# Reshaping a nanobody against a GRAM domain-containing protein

The target was a GRAM domain-containing protein from teleost fish.

Target sequence: MALNRNHSQNGGVLINNGESVLRECKNVELSFTDFTSKTDLLKGTKKGSVYLTPYRMLFVSTNARDGLGSFMFPYYLMN

Starting nanobody, numbered sequentially along the chain: QVQLVESGGRLVQTGGSLRLSCAASGDTSSIADQGWFRQAPGKEREFVAAILSSGGIRYYADSVAGRFTISRDNAKNTVALQMNSLKPEDTAIYYCAALPKGPRDPDDLYWGQGTQVTVSS

A model of the two together, with the target as the first chain:
């Protein structure tokens, strides 16, 4: 996974050239339970947009003051 | 492939609660994300809630956040949607959905047949 690597300064999502967005879910609240022991950045509820690609899940925050601007989880790390 | 079967939809009064369940079978190890969508008459199917990985990442549409809770039982290959404080605007057919891992055609989600939820005023 990656933290704060997939958003532009203007709040857009950054993905690879040729990578398609299969699903965009705007106006979502995101929360973490299994990852919160790794960093304070993942604590609490985050508001923003979720983007699903063939290879990964991406989240981009709509809150400019959120320490987590973006979050990426590659599907190959799932059980 | 993967088969998804929803259950639990019924008529409830405003302010009531309801629990939906989605059982997955087949090649379930190929699933990356599972969730719920809903479709009211005359409207497009809209996102409701999703759960990723072993349940450590959950996300909700703003319209249901704080009222709905998604959970997963990996031992039973089931995903549940607990719906509290129901409103008439929650009336819809609720579809379980699964996003497969790896390269595939765009918009190739697995879908269940749907379960009707009706919230009376």
């Amino acid at each position: 996974m990656a933290l704060n690597r997939n958003h532009s300064q203007n709040g857009g999502v950054l993905i690879n050239n040729g990578e398609s967005v299969l699903r965009e879910c705007k106006n979502v609240e995101l929360s973490f339970t299994d990852f919160t022991s790794k960093t304070d950045l993942l604590k609490g509820t985050k508001k923003g947009s979720v983007y699903l690609t063939p290879y990964r899940m991406l989240f981009v925050s709509t809150n400019a003051r959120d320490g987590l601007g973006s979050f990426m989880f590659p599907y190959y790390l799932m059980n | 492939q993967v088969q998804l079967v929803e259950s639990g939809g019924r008529l409830v009064q405003t302010g009531g609660s309801l629990r939906l369940s989605c059982a997955a079978s087949g090649d379930t190890s190929s699933i990356a994300d599972q969730g719920w969508f809903r479709q009211a008459p005359g409207k497009e199917r809209e996102f409701v809630a999703a759960i990723l990985s072993s349940g450590g990442i959950r996300y909700y549409a703003d319209s249901v956040a704080g009222r709905f809770t998604i959970s997963r039982d990996n031992a039973k290959n089931t995903v549940a949607l607990q719906m509290n404080s129901l409103k008439p605007e929650d009336t819809a057919i609720y579809y379980c959905a699964a996003l497969p891992k790896g390269p595939r055609d765009p918009d190739d989600l697995y879908w269940g047949q749907g379960t009707q939820v009706t919230v009376s005023s």

Every structure and binding outcome here was predicted by computer, and none was measured.

## 1. Positions 52 and 58

The first variant put arginine in place of Leu52 and proline in place of Arg58, both in the nanobody's CDR2 loop. Leu52 had rested against the target's Met57, Phe73 and Met78, while Arg58 shared a backbone hydrogen bond with target Ser31.

It was expected to be a far weaker binder than its parent, the starting design, and had no reliable placement on the target. Arginine probably brought charge into a greasy patch, and proline lacks the backbone NH used in strand pairing.

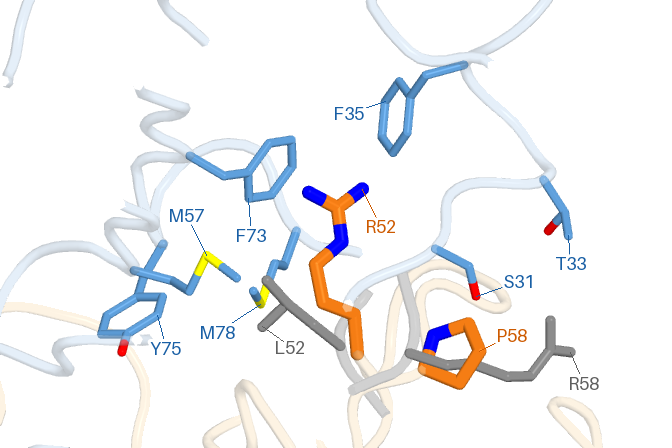
Arginine in place of Leu52 and proline in place of Arg58, overlaid near target Ser31 and Phe73, with old side chains gray, new ones orange and target residues blue. Only one of the repeated predictions is pictured each time, with dashes for its possible hydrogen bonds; the text counts only contacts that most of the models share.

## 2. Position 99

In CDR3, tyrosine went in place of Leu99, which had touched the target's Leu52 and Tyr75.

This variant was expected to be a stronger binder and became the parent. Tyr99 lay against target Leu22 and Leu52, and nanobody Pro103 gained contact with target Pro54. The broad ring plausibly bridged the leucines better.

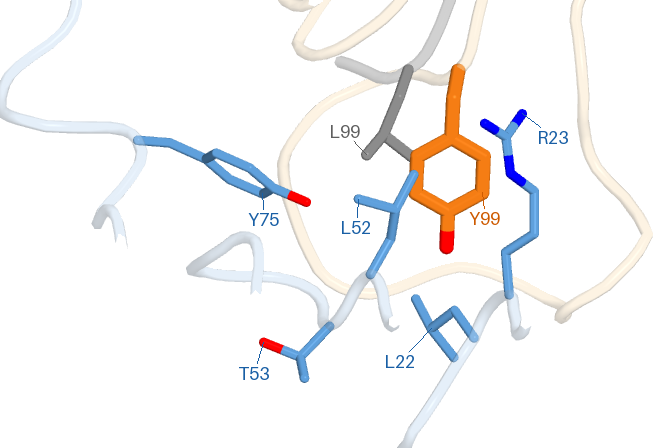
Tyrosine in place of Leu99, beside target Leu22, Leu52 and Tyr75.

## 3. Positions 56, 58, 99 and 106

Alanine went in place of Gly56, leucine of Arg58, proline of Tyr99 and tyrosine of Pro106. Gly56 and Arg58 had paired with the target's backbone at Thr33 and Ser31. Tyr99 had covered target Leu22 and Leu52, with Pro106 also against Leu22.

A much weaker binder was expected. No convincing complex formed, perhaps because the Tyr99 ring was gone or alanine strained the backbone pairing.

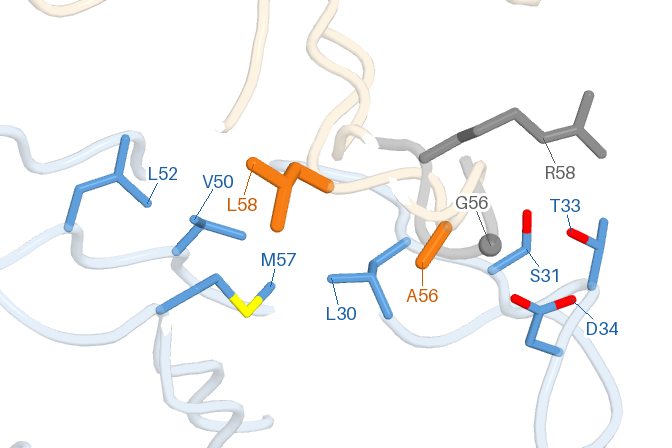
Leucine in place of Arg58 and alanine in place of Gly56, overlaid near target Ser31 and Thr33.

## 4. Positions 53, 59, 99 and 109

This variant carried tyrosine in place of Ser53, glutamate in place of both Tyr59 and Tyr99, and aspartate in place of Leu109. CDR2's Tyr59 had nestled among target Cys25, Val28, Leu30 and Val50, and Tyr99 against the leucine pair. Ser53 and Leu109 had only grazed target Met78 and Arg23, respectively.

It was expected to bind far more weakly, and its placement was uncertain. Charged glutamates likely suited neither hydrophobic patch.

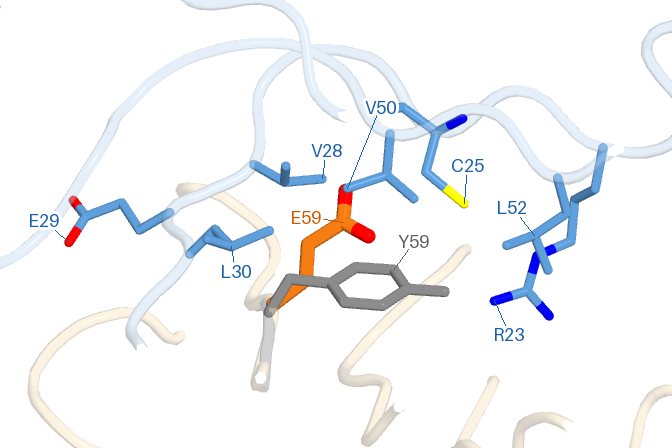
Glutamate in place of Tyr59, overlaid near target Cys25, Val28, Leu30 and Val50.

## 5. Positions 33 and 59

Glutamine went in place of Asp33, a CDR1 residue touching target Leu52, and phenylalanine in place of Tyr59, on the patch around target Val28.

The result was expected to be a far weaker binder. Both new residues kept their predecessors' partners, and contacts elsewhere changed little, leaving the drop unexplained. Either the glutamine or the missing hydroxyl could have mattered.

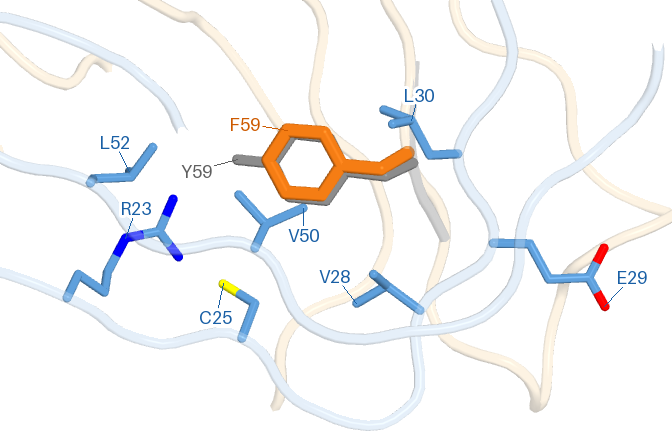
Phenylalanine in place of Tyr59, among target Cys25, Val28, Leu30 and Val50.

## 6. Positions 58 and 106

Serine went in place of Arg58, the backbone partner of target Ser31, and alanine in place of Pro106, which had leaned on target Leu22.

Expected to be a stronger binder, this variant became the parent. Both contacts survived, Gly56 gained a backbone bond to target Asp34, and Phe47 and Tyr99 met target Arg23. Smaller side chains may have let the loops settle, though neither replacement was tested alone.

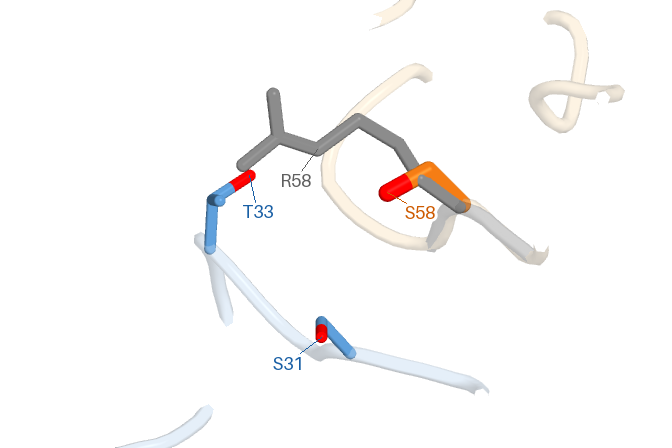
Serine in place of Arg58, beside target Ser31 and Thr33.

## 7. Positions 58 and 99

Next came leucine in place of Ser58, which had paired with target Ser31, and threonine in place of Tyr99, which had spanned target Leu22, Arg23 and Leu52.

The pair was expected to make a much weaker binder, with no dependable binding geometry. Threonine was possibly too short to cover the ring's patch, although leucine may have contributed.

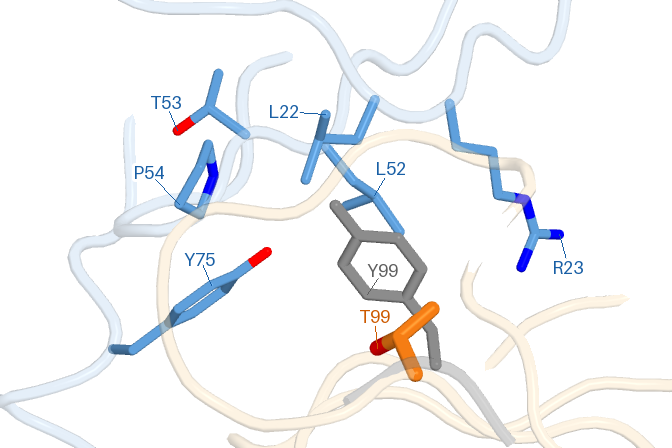
Threonine in place of Tyr99, overlaid near target Leu22, Arg23 and Leu52.

## 8. Positions 54, 58, 102 and 103

The replacements were tyrosine in place of Ser54, lysine of Ser58, phenylalanine of Gly102 and tryptophan of Pro103. Ser58 and Gly102 had bonded to the target's backbone at Ser31 and Pro54. Ser54 had brushed target Phe73 and Met78, and Pro103 target Pro54 and Tyr55.

A far weaker binder was expected, and no clear docking emerged. Bulky rings may have distorted CDR3's glycine-proline segment.

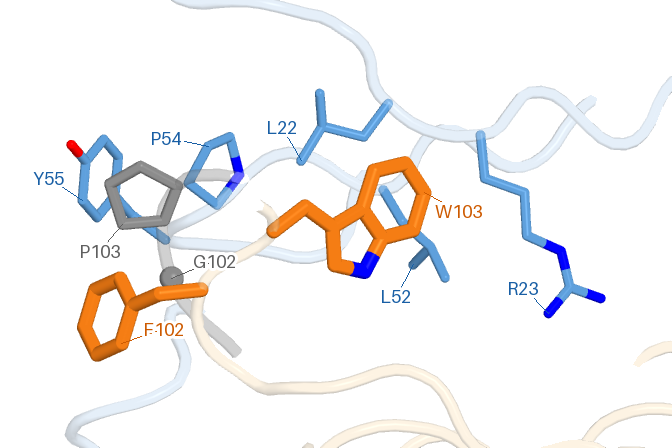
Tryptophan in place of Pro103 and phenylalanine in place of Gly102, overlaid near target Pro54 and Tyr55.

## 9. Positions 32, 99, 101 and 106

Leucine went in place of Ala32, methionine of both Tyr99 and Lys101, and isoleucine of Ala106. Ala32 and Lys101 had touched target Tyr75, Ala106 target Leu22, and Tyr99 target Leu22, Arg23 and Leu52.

This variant was expected to be a much weaker binder and could not be placed reliably. Greasier side chains apparently did not make up for altered shape.

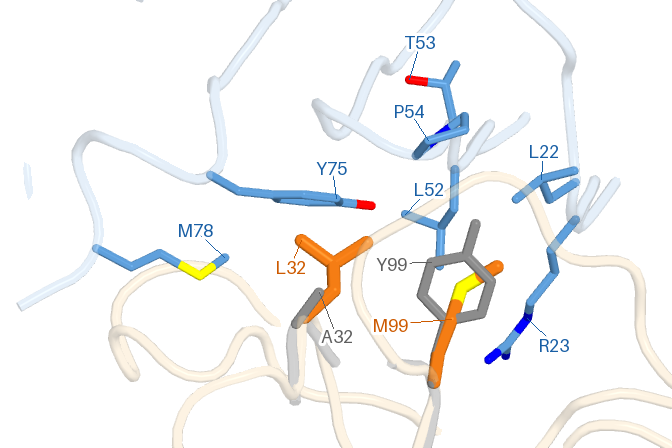
Methionine in place of Tyr99 and leucine in place of Ala32, overlaid near target Leu52 and Tyr75.

## 10. Positions 50, 52, 54 and 104

The nanobody received arginine in place of Ala50, glutamine in place of Leu52, and valine in place of Ser54 and Arg104. Its Leu52 had covered target Met57, Phe73 and Met78, with Ser54 at that patch's edge. Ala50 had grazed target Arg23, and Arg104 had rested on target Leu22.

Binding was expected to be far weaker, with no settled arrangement. A polar residue at 52 again seemed a poor match, and Arg50 may have repelled target Arg23.

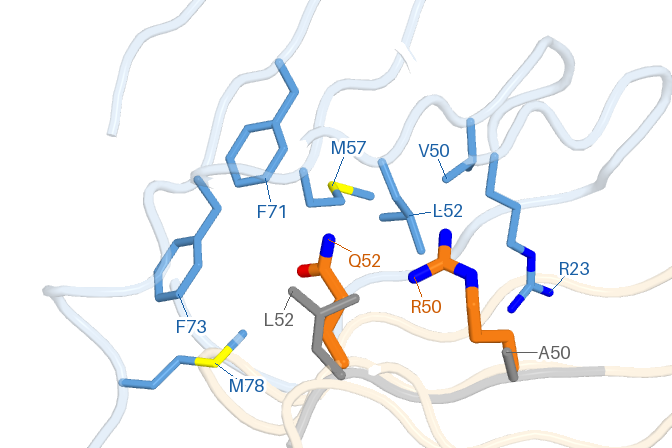
Glutamine in place of Leu52 and arginine in place of Ala50, overlaid near target Arg23, Met57 and Phe73.

## 11. Position 107

Glycine went in place of Asp107, a CDR3 residue with no lasting target contact.

This alone was expected to give a far weaker binder, without a trustworthy complex. Contacts offered no explanation, though glycine might have loosened this parent's loop.

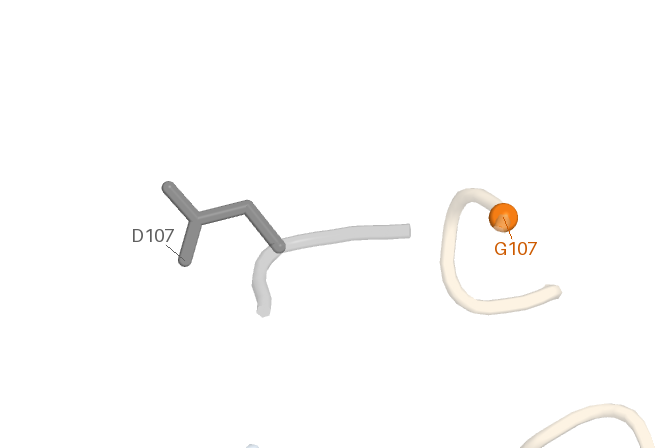
Glycine in place of Asp107, overlaid on the parent's pose, with no target residue near enough to draw.

## 12. Position 58

Aspartate went in place of Ser58, whose backbone had bonded to target Ser31.

The variant was expected to be a much weaker binder, and its position was unresolved. That stretch of the target carries Glu29 and Asp34, so added negative charge may have been unwelcome.

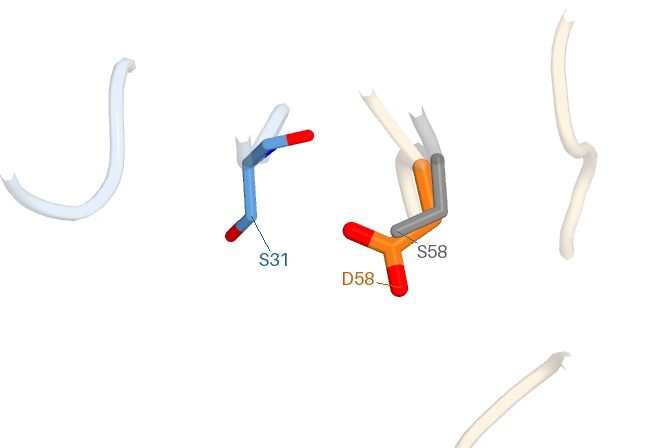
Aspartate in place of Ser58, overlaid beside target Ser31.

## 13. Positions 59 and 104

Phenylalanine in place of Tyr59 came with glutamate in place of Arg104. The tyrosine had occupied the patch around target Val28, and the arginine had touched target Leu22.

A far weaker binder was expected, with no reliable fit. Both phenylalanine variants had now fared badly, hinting that the hydroxyl mattered, but each carried another replacement.

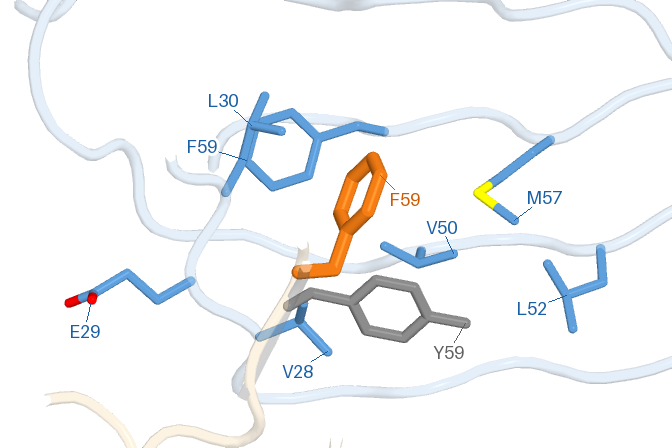
Phenylalanine in place of Tyr59, near target Val28, Leu30 and Val50.

## 14. Positions 53, 54, 59 and 102

Lysine went in place of Ser53 and Gly102, and proline in place of Ser54 and Tyr59. Both serines had skimmed target Met78, Tyr59 had filled its hydrophobic patch, and Gly102 had bonded to target Pro54.

This combination was expected to bind much more weakly and found no clear seat. Prolines probably disrupted CDR2, besides removing the Tyr59 ring.

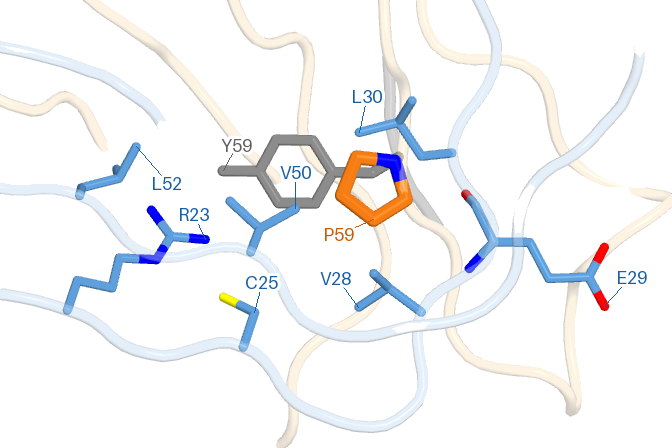
Proline in place of Tyr59, overlaid near target Cys25, Val28 and Leu30.

## 15. Positions 33, 104, 106 and 107

Valine went in place of Asp33, lysine of Arg104, proline of Ala106 and glycine of Asp107. Asp33 had touched target Leu52, Arg104 and Ala106 had met target Leu22, and Asp107 had no steady partner.

The variant was expected to be a stronger binder and became the parent. Val33 stayed on target Leu52, plausibly a better match than a charged group. Lys104 only brushed target Leu22, while Pro106 kept that contact and added a hydrogen bond from its backbone to target Arg23. Tyr99, Lys101 and Leu109 reached target Tyr75, Met78 and Arg23, respectively, though Phe47 lost Arg23.

No single replacement could take the credit. Gly107, damaging alone, was tolerated here, perhaps because the neighboring proline stiffened the loop.

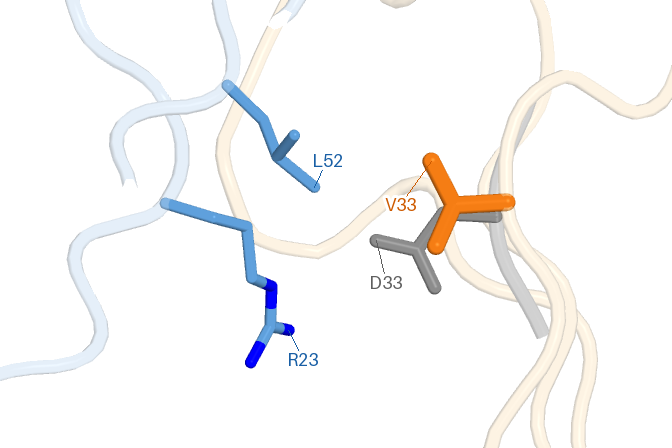
Valine in place of Asp33, beside target Arg23 and Leu52.

## 16. Position 59

Histidine went in place of Tyr59, which had still lain against target Cys25, Val28, Leu30 and Val50.

A much weaker binder was expected, and no credible complex emerged. The smaller, more polar ring likely covered this hydrophobic surface poorly.

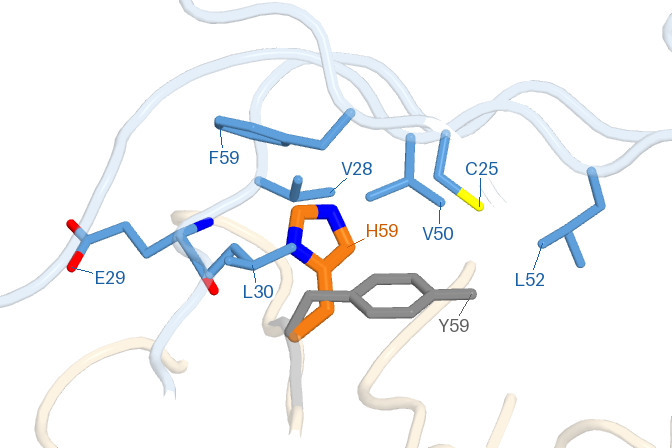
Histidine in place of Tyr59, overlaid near target Cys25, Val28, Leu30 and Val50.

## 17. Positions 52, 58, 99 and 103

Valine went in place of nanobody Leu52 and Tyr99, isoleucine in place of Ser58, and tyrosine in place of Pro103. The leucine had covered target Met57, Phe73 and Met78. Tyr99 had touched target Arg23, Leu52 and Tyr75 and hydrogen-bonded to Thr53's backbone. Ser58 had paired with target Ser31, and Pro103 had met target Leu22 and Pro54.

This variant was expected to be a weaker binder, and it shifted on the target. Of those partners, Val52 kept only Phe73, Val99 only Tyr75 and Tyr103 only Pro54, while Ile58 retained the backbone bond. The valines were probably too short for their patches.

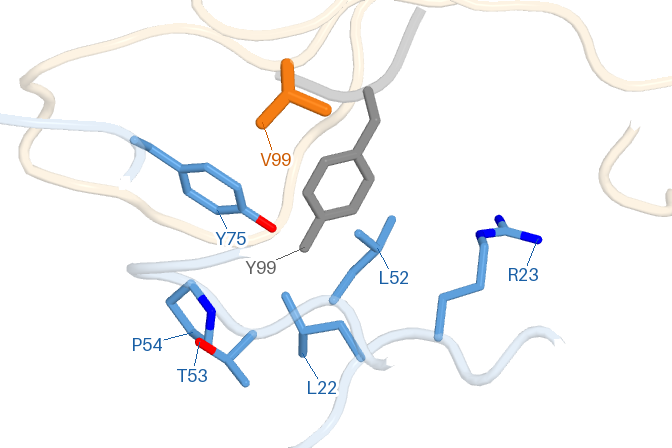
Valine in place of Tyr99, near target Leu52, Thr53 and Tyr75.

## 18. Positions 32, 101, 102 and 105

Threonine went in place of Ala32 and Asp105, serine in place of Lys101, and lysine in place of Gly102. Ala32 had touched target Tyr75, and Lys101 both Tyr75 and Met78. Gly102 had bonded to target Pro54, and Asp105 had grazed target Leu22.

The outcome was expected to be a weaker binder. Thr32 held on to Tyr75, but the other new residues made no steady contact, suggesting that CDR3 had lost part of its grip.

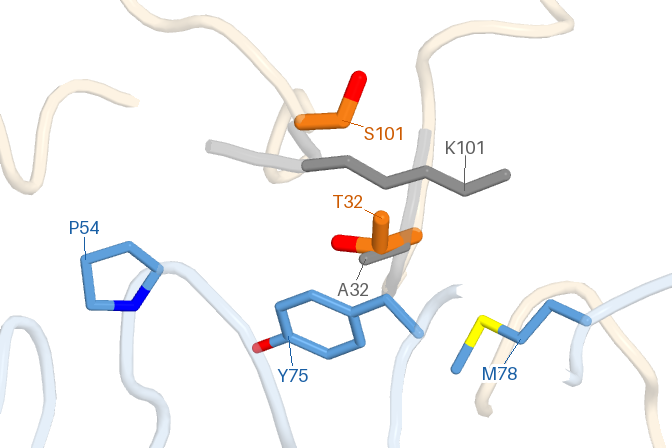
Serine in place of Lys101 and threonine in place of Ala32, near target Tyr75 and Met78.

## What the predictions favored

The best design was variant 15, expected to be a far stronger binder than the start. It carried Val33, Ser58, Tyr99, Lys104 and Gly107, with position 106 back at proline.

Final nanobody: QVQLVESGGRLVQTGGSLRLSCAASGDTSSIAVQGWFRQAPGKEREFVAAILSSGGISYYADSVAGRFTISRDNAKNTVALQMNSLKPEDTAIYYCAAYPKGPKDPGDLYWGQGTQVTVSS

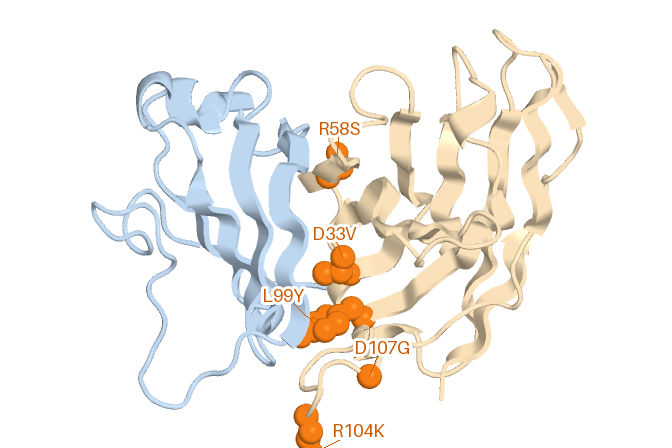
The final complex, with the target pale blue, the nanobody pale orange and side chains differing from the start as orange spheres.

The predictions favored backbone pairing from nanobody Gly56, Ser58, Tyr60 and Asp62 along target Asn27 to Asp34, with a small, neutral residue at 58. Hydrophobic packing flanked that seam: nanobody Leu52 on target Met57, Phe73 and Met78, Ile57 around target Phe32, and Tyr59 around target Val28.

In CDR3, they favored tyrosine at 99 over target Leu52, the only gain traced to a single replacement. The best design also had nonpolar Val33 on that leucine, a long Lys101 across target Tyr75 and Met78, Gly102 bonded to target Pro54, and Pro103 and Pro106 against target Leu22.

They disfavored histidine at 59, aspartate at 58, and glycine at 107 without accompanying changes. Combined replacements also argued, less directly, against any other loss of Tyr59, polar or shorter residues at 52, abandoning the ring at 99, proline in CDR2 and bulk at 102.